# Fitting a minibinder to a DUF302 domain

The surface this minibinder covered on its target, a DUF302 domain-containing protein, was a stretch of β-sheet bordered by helices and loops, with hydrophobic side chains lying among charged ones. All structures and binding effects described here were predicted by computation, and none was measured.

Target sequence: MSEDPLKKLSDLASEAHTRIQQVHQHINPVVGVRRGMRDIGIPADAMTIDCLRTRRRIVLVLHDEDPGVLLYQFSTIDEDIGLDFQRMAMADVNVATLFSWMEDYFSDEAPDSPIH

Starting binder sequence: DDDDNLDTIYFRFKDYIYVIIFNLDNGDYYFYNEDDDDDIDYEELREYVKKILRKFFSFFFKFLFFFKKK

Co-folded model of the target and the binder:
């Protein structure tokens, strides 16, 4: 059955981290899992997925007041966290979800090739 | 259990995945990979870890600021 939702998210992110580097060797994300904020009274866990090359960041939040919901935001390392988090059900989150987010957001190659 | 205040960061350096374990209570940290090679330049790795930790700290303080007000 389900255990800790942070453990589920972490396991999914670990697998997606492995897969993205096998497919796109130049995408080398840095994943940070943040469990210690509860000690200072914030009832949430967070995860960040950073691409240092593009300076882009995916912020993931699991807040106790929104059980079963993943809050997420596409941001940058250099800017403050915005307040416009998007939402999806944790039941819909899988390895392919995180893989496609990293693939789409961390690609800095030209989006269009000149093709005749 | 008694390690609930530990944060983790993982990243690839060369061909190995390293894990940083960071204790928010006292600021101690360590990093490891059990399978890395003797050919790893640990001075270069240590500098890379410092860069990662600086970005980790920046997010943490901003996250605290925005979510602490309740």

Each mutant added one or two swaps to the running best. At first that was the starting design, which had no reliable predicted position on the target.

## The binder's helix and first strand

After p.Ile52Thr, the predicted affinity for the target was lower. The swap put a smaller, more polar side chain in the binder's helix, but with neither version reliably placed, no contacts could explain the loss. Isoleucine stayed.

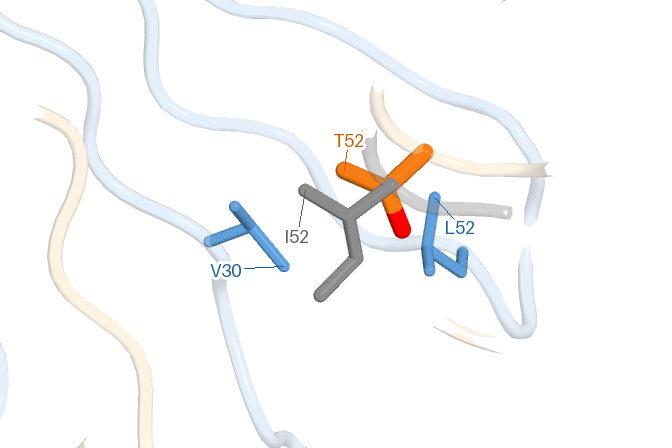
The p.Ile52Thr swap near target Val30 and Leu52, with the old side chain in gray, the new one in orange and target residues in blue. In every panel, a dashed line is a polar contact in that particular model; the text counts only contacts that most of the models share.

The p.Phe63Ser swap appeared to impair modelled binding. It traded an aromatic ring on the helix for a small hydroxyl side chain, left the binder's placement uncertain, and was dropped.

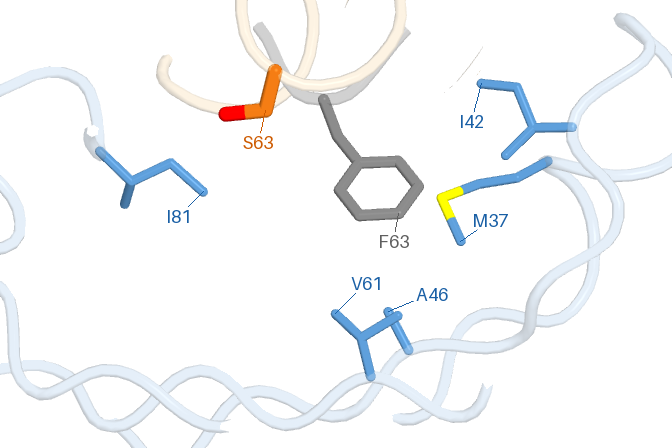
The p.Phe63Ser swap with target Met37, Ile42, Ala46, Val61 and Ile81.

Carrying p.Phe63Thr, the binder was expected to attach less firmly. Again there were no trustworthy contacts to compare. Both small polar replacements had now lost to phenylalanine, which stayed, suggesting that this position needed hydrophobic bulk.

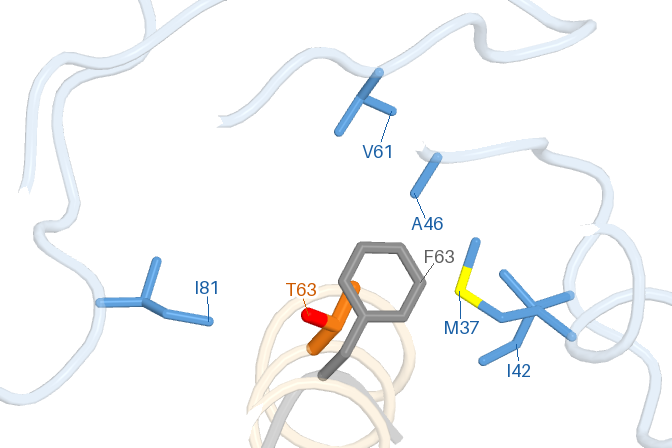
The p.Phe63Thr swap with target Met37, Ile42, Ala46, Val61 and Ile81.

Against the target, the p.Phe11Leu/p.Lys55Glu mutant was predicted to perform worse than the running best. It removed a ring from the binder's first strand and reversed a charge on its helix. The complex remained ill-defined, neither swap could be blamed alone, and both were discarded.

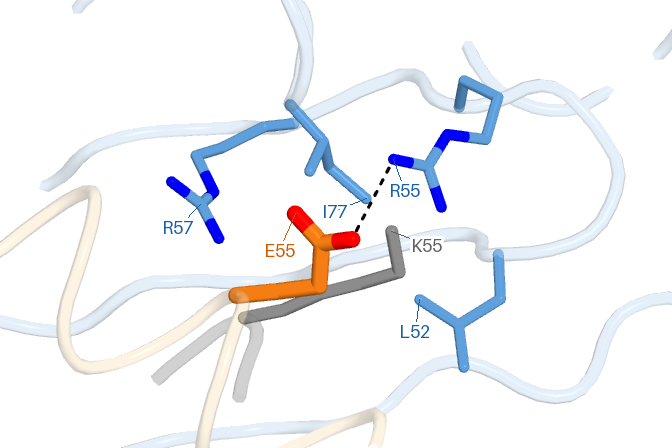
The p.Lys55Glu swap with target Leu52, Arg55, Arg57 and Ile77.

## The helix against the target's sheet

After p.Phe67Gln, the computed affinity was lower. Replacing a ring near the helix's end with a polar amide may have removed useful hydrophobic surface, though there was no settled complex to confirm it. The starting design remained the running best.

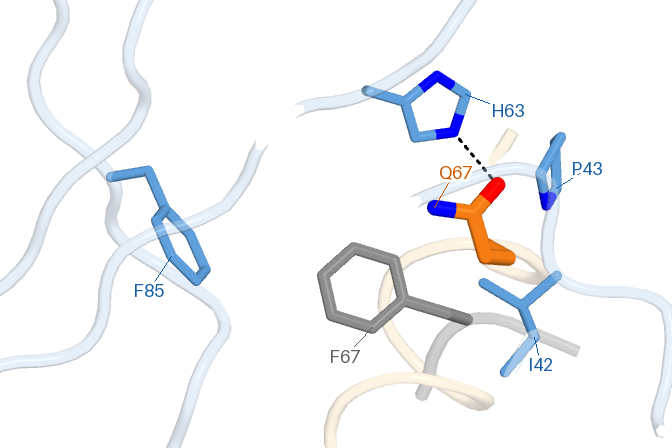
The p.Phe67Gln swap with target Ile42, Pro43, His63 and Phe85.

The p.Phe60Val swap appeared to improve predicted binding greatly. The binder now took up a definite position, with the new valine on its helix just grazing target Arg34, Met37 and Ile40. Such light contact seemed too little to account for the gain. More plausibly, the bulky ring had kept the helix from seating against the target. This mutant became the running best.

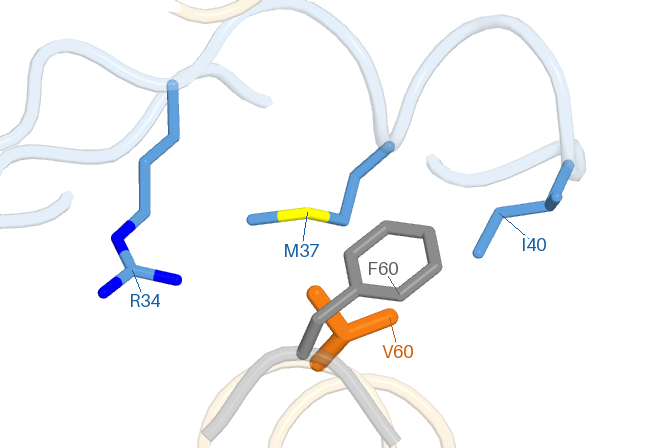
The p.Phe60Val swap with target Arg34, Met37 and Ile40.

Carrying p.Phe59Ser, the binder was predicted to attach far less firmly. Binder Phe59 had rested on Arg34, Ala46, Thr48, Arg57 and Val59 of the target's sheet, and on Ile81 in a target loop. With serine, the binder lost its defined position, probably because so small a side chain could not cover that broad patch. Phenylalanine was retained.

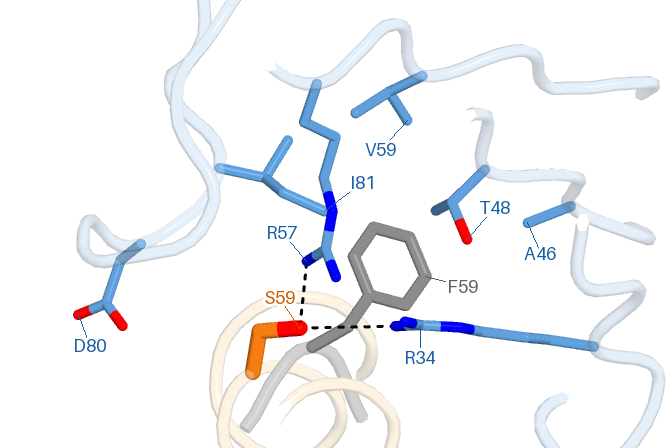
The p.Phe59Ser swap with target Arg34, Ala46, Thr48, Arg57, Val59 and Ile81.

The p.Tyr10Thr/p.Phe63Leu mutant performed far worse than the running best in the predictions. Binder Tyr10, on the first strand, had lain against target Ser14, His17 and Val31, hydrogen bonding to the Ser14 backbone and pairing its own backbone with that of Val31. Binder Phe63 had nestled among target Met37, Ile42, Ala46, Val61 and Ile81, a hydrophobic cluster well suited to a ring. The mutant could not be placed reliably and was dropped. The loss fitted the earlier results at binder position 63, but the two swaps were not separated.

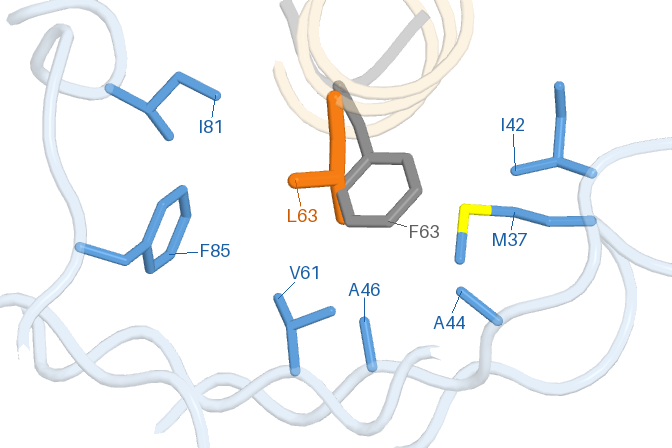
The p.Phe63Leu swap with target Met37, Ile42, Ala46, Val61 and Ile81.

## The paired strands and the rim

After p.Arg12Leu, the modelled affinity was lower. On the binder's first strand, Arg12 had touched target Gln21 and Asn28 and hydrogen bonded to Gln21 and the Gln25 backbone. Leucine kept the Gln21 contact and a backbone hydrogen bond to Asn28, but its side chain could form no such bonds, a likely handicap on this polar patch. Binder Asn5 also lost contact with target Arg35. Arginine stayed.

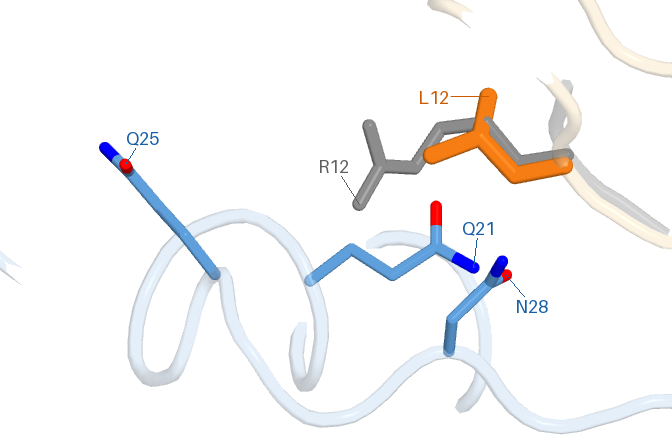
The p.Arg12Leu swap with target Gln21, Gln25 and Asn28.

Together, p.Leu24Phe/p.Lys62Arg appeared to impair computed binding. In a binder loop, Leu24 had touched target Gly36, and phenylalanine reached Met37 and Ile40 as well. On the helix, arginine preserved lysine's salt bridge to target Asp80, while elsewhere binder Asn5 lost touch with target Arg35. The contacts did not single out a cause, and neither swap was kept.

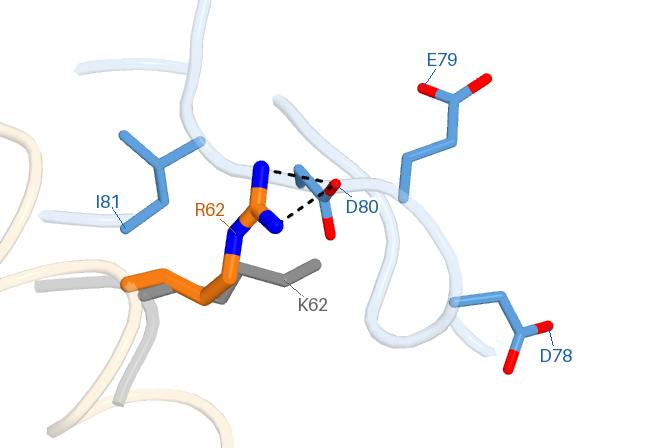
The p.Lys62Arg swap with target Asp78, Glu79, Asp80 and Ile81.

Carrying p.Thr8Val, the binder was expected to attach more firmly. Both residues made the same backbone-to-backbone hydrogen bond with target Val33, so the contacts did not explain the gain. Valine has a methyl in place of threonine's hydroxyl and may have steadied the binder's first strand. The swap joined p.Phe60Val in the running best.

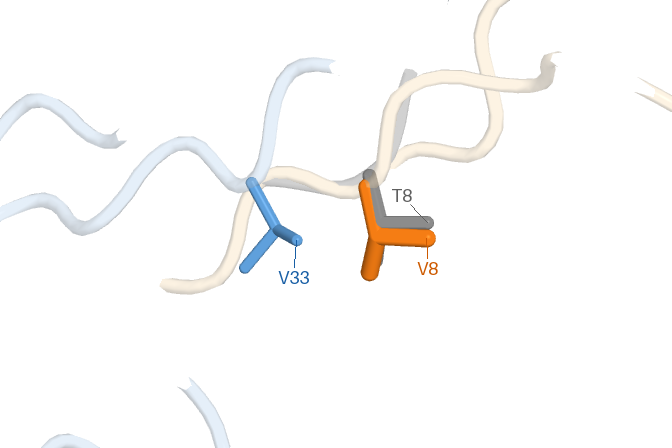
The p.Thr8Val swap with target Val33.

Against the target, the p.Ile17Thr/p.Phe66Tyr mutant was predicted to fare worse than the running best. Ile17, on the binder's second strand, had brushed target His17 and Gln21, whereas threonine made no lasting contact. On the helix, tyrosine kept phenylalanine's contacts with target Ile81, Leu83 and Phe85 and added a hydrogen bond to the Leu83 backbone. Binder Tyr10, meanwhile, lost its packing against target Ser14. The new bond apparently did not offset the pair's costs, and both swaps were dropped.

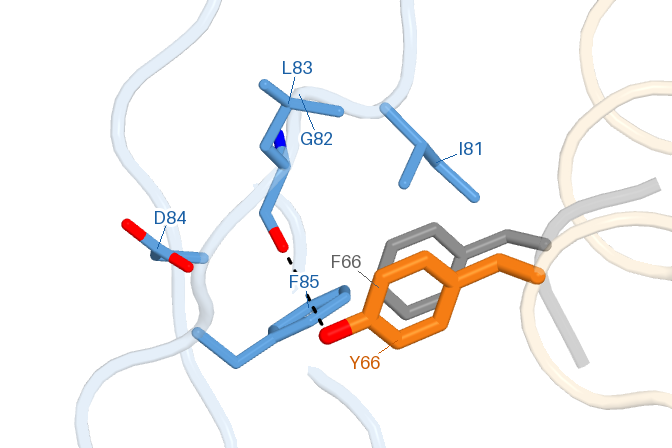
The p.Phe66Tyr swap with target Ile81, Gly82, Leu83, Asp84 and Phe85.

## The helix beside the target's arginines

After p.Leu6Ile/p.Phe59Trp, the predicted affinity was far lower. Binder Leu6, in a loop, had only skimmed target Val33 and Arg35, while binder Phe59 had pressed against the target's sheet, Met37 and Ile81. The mutant had no dependable placement and was discarded. Tryptophan may have been too large where serine had been too small, although the loop swap could have contributed.

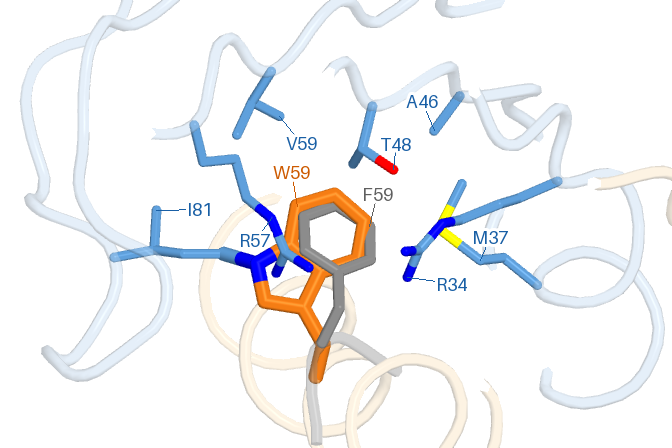
The p.Phe59Trp swap with target Arg34, Met37, Ala46, Thr48, Arg57, Val59 and Ile81.

The p.Lys55Ile swap appeared to improve modelled binding. The binder's lysine had touched target Ile77 but held its positive charge close to target Arg55. Isoleucine kept the Ile77 contact without that likely repulsion. Binder Lys62 also gained a hydrogen bond to the target's Ile77 backbone, and binder Phe66 reached target Gly82. Glutamate had removed the positive charge too, in an earlier losing pair, so hydrophobic character may have mattered as well. Isoleucine was carried forward.

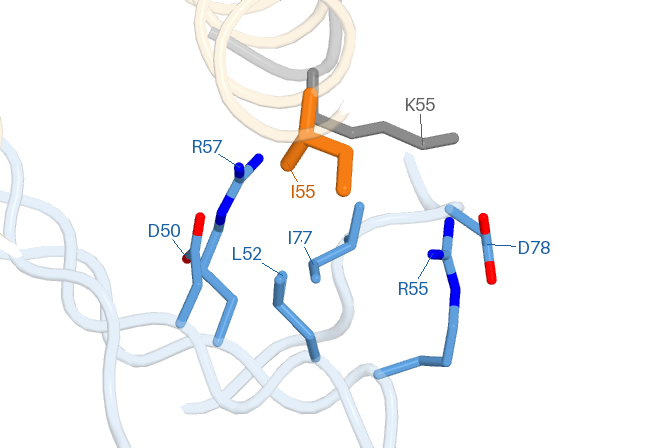
The p.Lys55Ile swap with target Asp50, Leu52, Arg55, Arg57 and Ile77.

Carrying p.Asp38Ser/p.Phe56Gln, the binder was predicted to hold on more firmly. Binder position 38, in a loop, had no persistent target contact before or after. On the helix, glutamine preserved phenylalanine's packing and backbone hydrogen bond with target Arg34, and added side-chain hydrogen bonds to target Arg34 and Asp50. Binder Val60 settled against target Met37 as binder Leu24 lost that contact. An amide plausibly suited these charged neighbors better than a ring, but neither swap was tested alone. Both entered the running best.

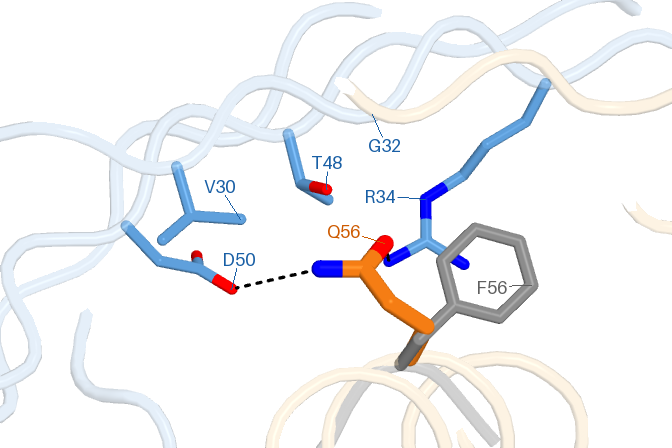
The p.Phe56Gln swap with target Val30, Gly32, Arg34, Thr48 and Asp50.

## A binder loop and the target's flanking helices

The p.Asp35Glu mutant performed about on par with the running best in the predictions. Neither acidic side chain in this binder loop engaged the target consistently. Binder Leu24 regained its contact with target Met37 to no evident benefit, and the swap was not adopted.

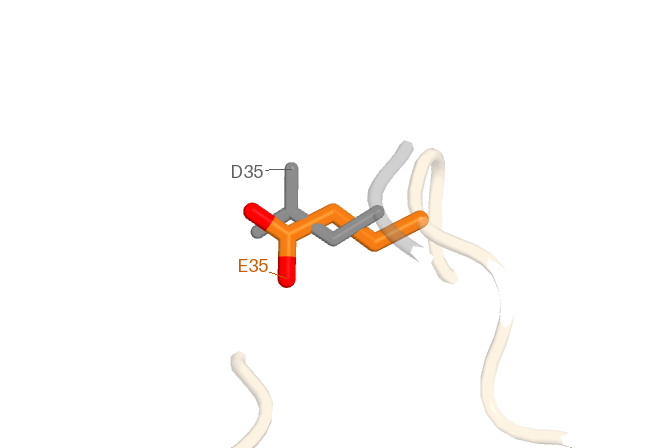
The p.Asp35Glu swap, with no target residue near enough to be drawn.

After p.Tyr10Leu, the computed affinity was about the same. Leucine still lay against target Ser14 and His17 and kept the backbone pairing with Val31. It gave up tyrosine's packing on Val31 and hydrogen bond to the Ser14 backbone, and binder Gln56 lost its bond to target Asp50. Those interactions therefore seemed dispensable, though the running best kept tyrosine.

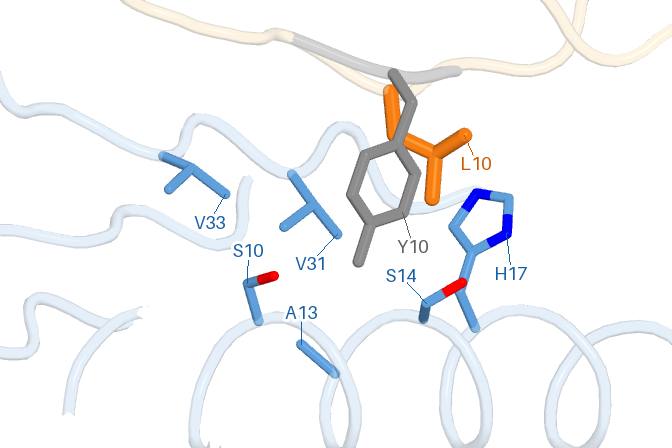
The p.Tyr10Leu swap with target Ser14, His17, Val31 and Val33.

The p.Leu64Ile swap appeared to have essentially no effect on predicted binding. Both isomers reached from the binder's helix to target Ile40 and Ile42, suggesting that this hydrophobic spot accepted either shape. Leucine stayed.

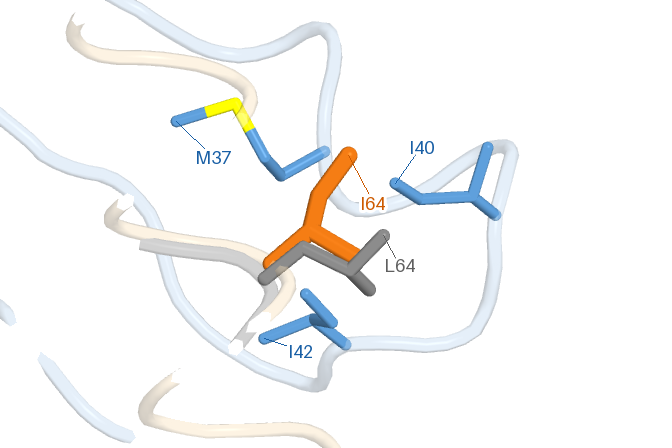
The p.Leu64Ile swap with target Met37, Ile40 and Ile42.

## The whole interface

The best design overall carried p.Thr8Val/p.Asp38Ser/p.Lys55Ile/p.Phe56Gln/p.Phe60Val. It had a confidently modelled interface and was predicted to bind far better than the starting design.

Final binder sequence: DDDDNLDVIYFRFKDYIYVIIFNLDNGDYYFYNEDDDSDIDYEELREYVKKILRIQFSFVFKFLFFFKKK

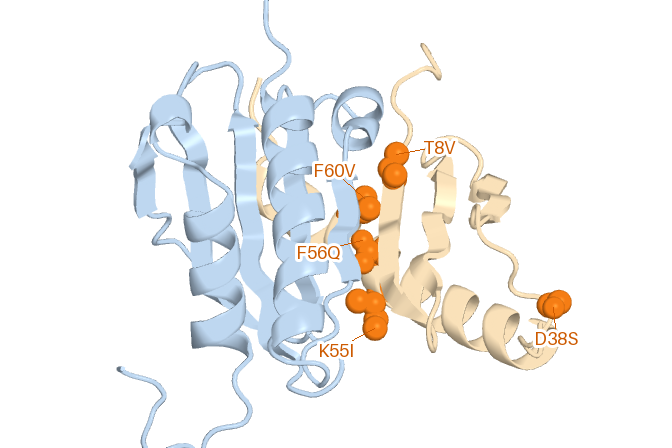
The final complex, with the target in pale blue, the binder in pale orange and side chains that differ from the start as orange spheres.

The predictions favored a binder helix with a hydrophobic face: Phe59 on the target's sheet, Phe63 in the cluster around target Met37, Ile42 and Val61, and Phe66 and Phe67 beside target Phe85. Around those rings, they favored isoleucine at binder positions 52 and 55, a compact valine at 60, and leucine or isoleucine at 64. Glutamine at 56 looked suited to target Arg34, though its gain was shared with serine at binder position 38.

Along the binder's first strand, the favored arrangement paired the backbones of positions 8 and 10 with target Val33 and Val31. It used valine at 8, tyrosine or leucine at 10, and arginine at 12 to hydrogen bond with target Gln21.

On the binder, the predictions argued against small or polar replacements for Phe59, Phe63 and Phe67, against a bulky ring at 60, and probably against tryptophan at 59 or a positive charge at 55, next to the target's Arg55.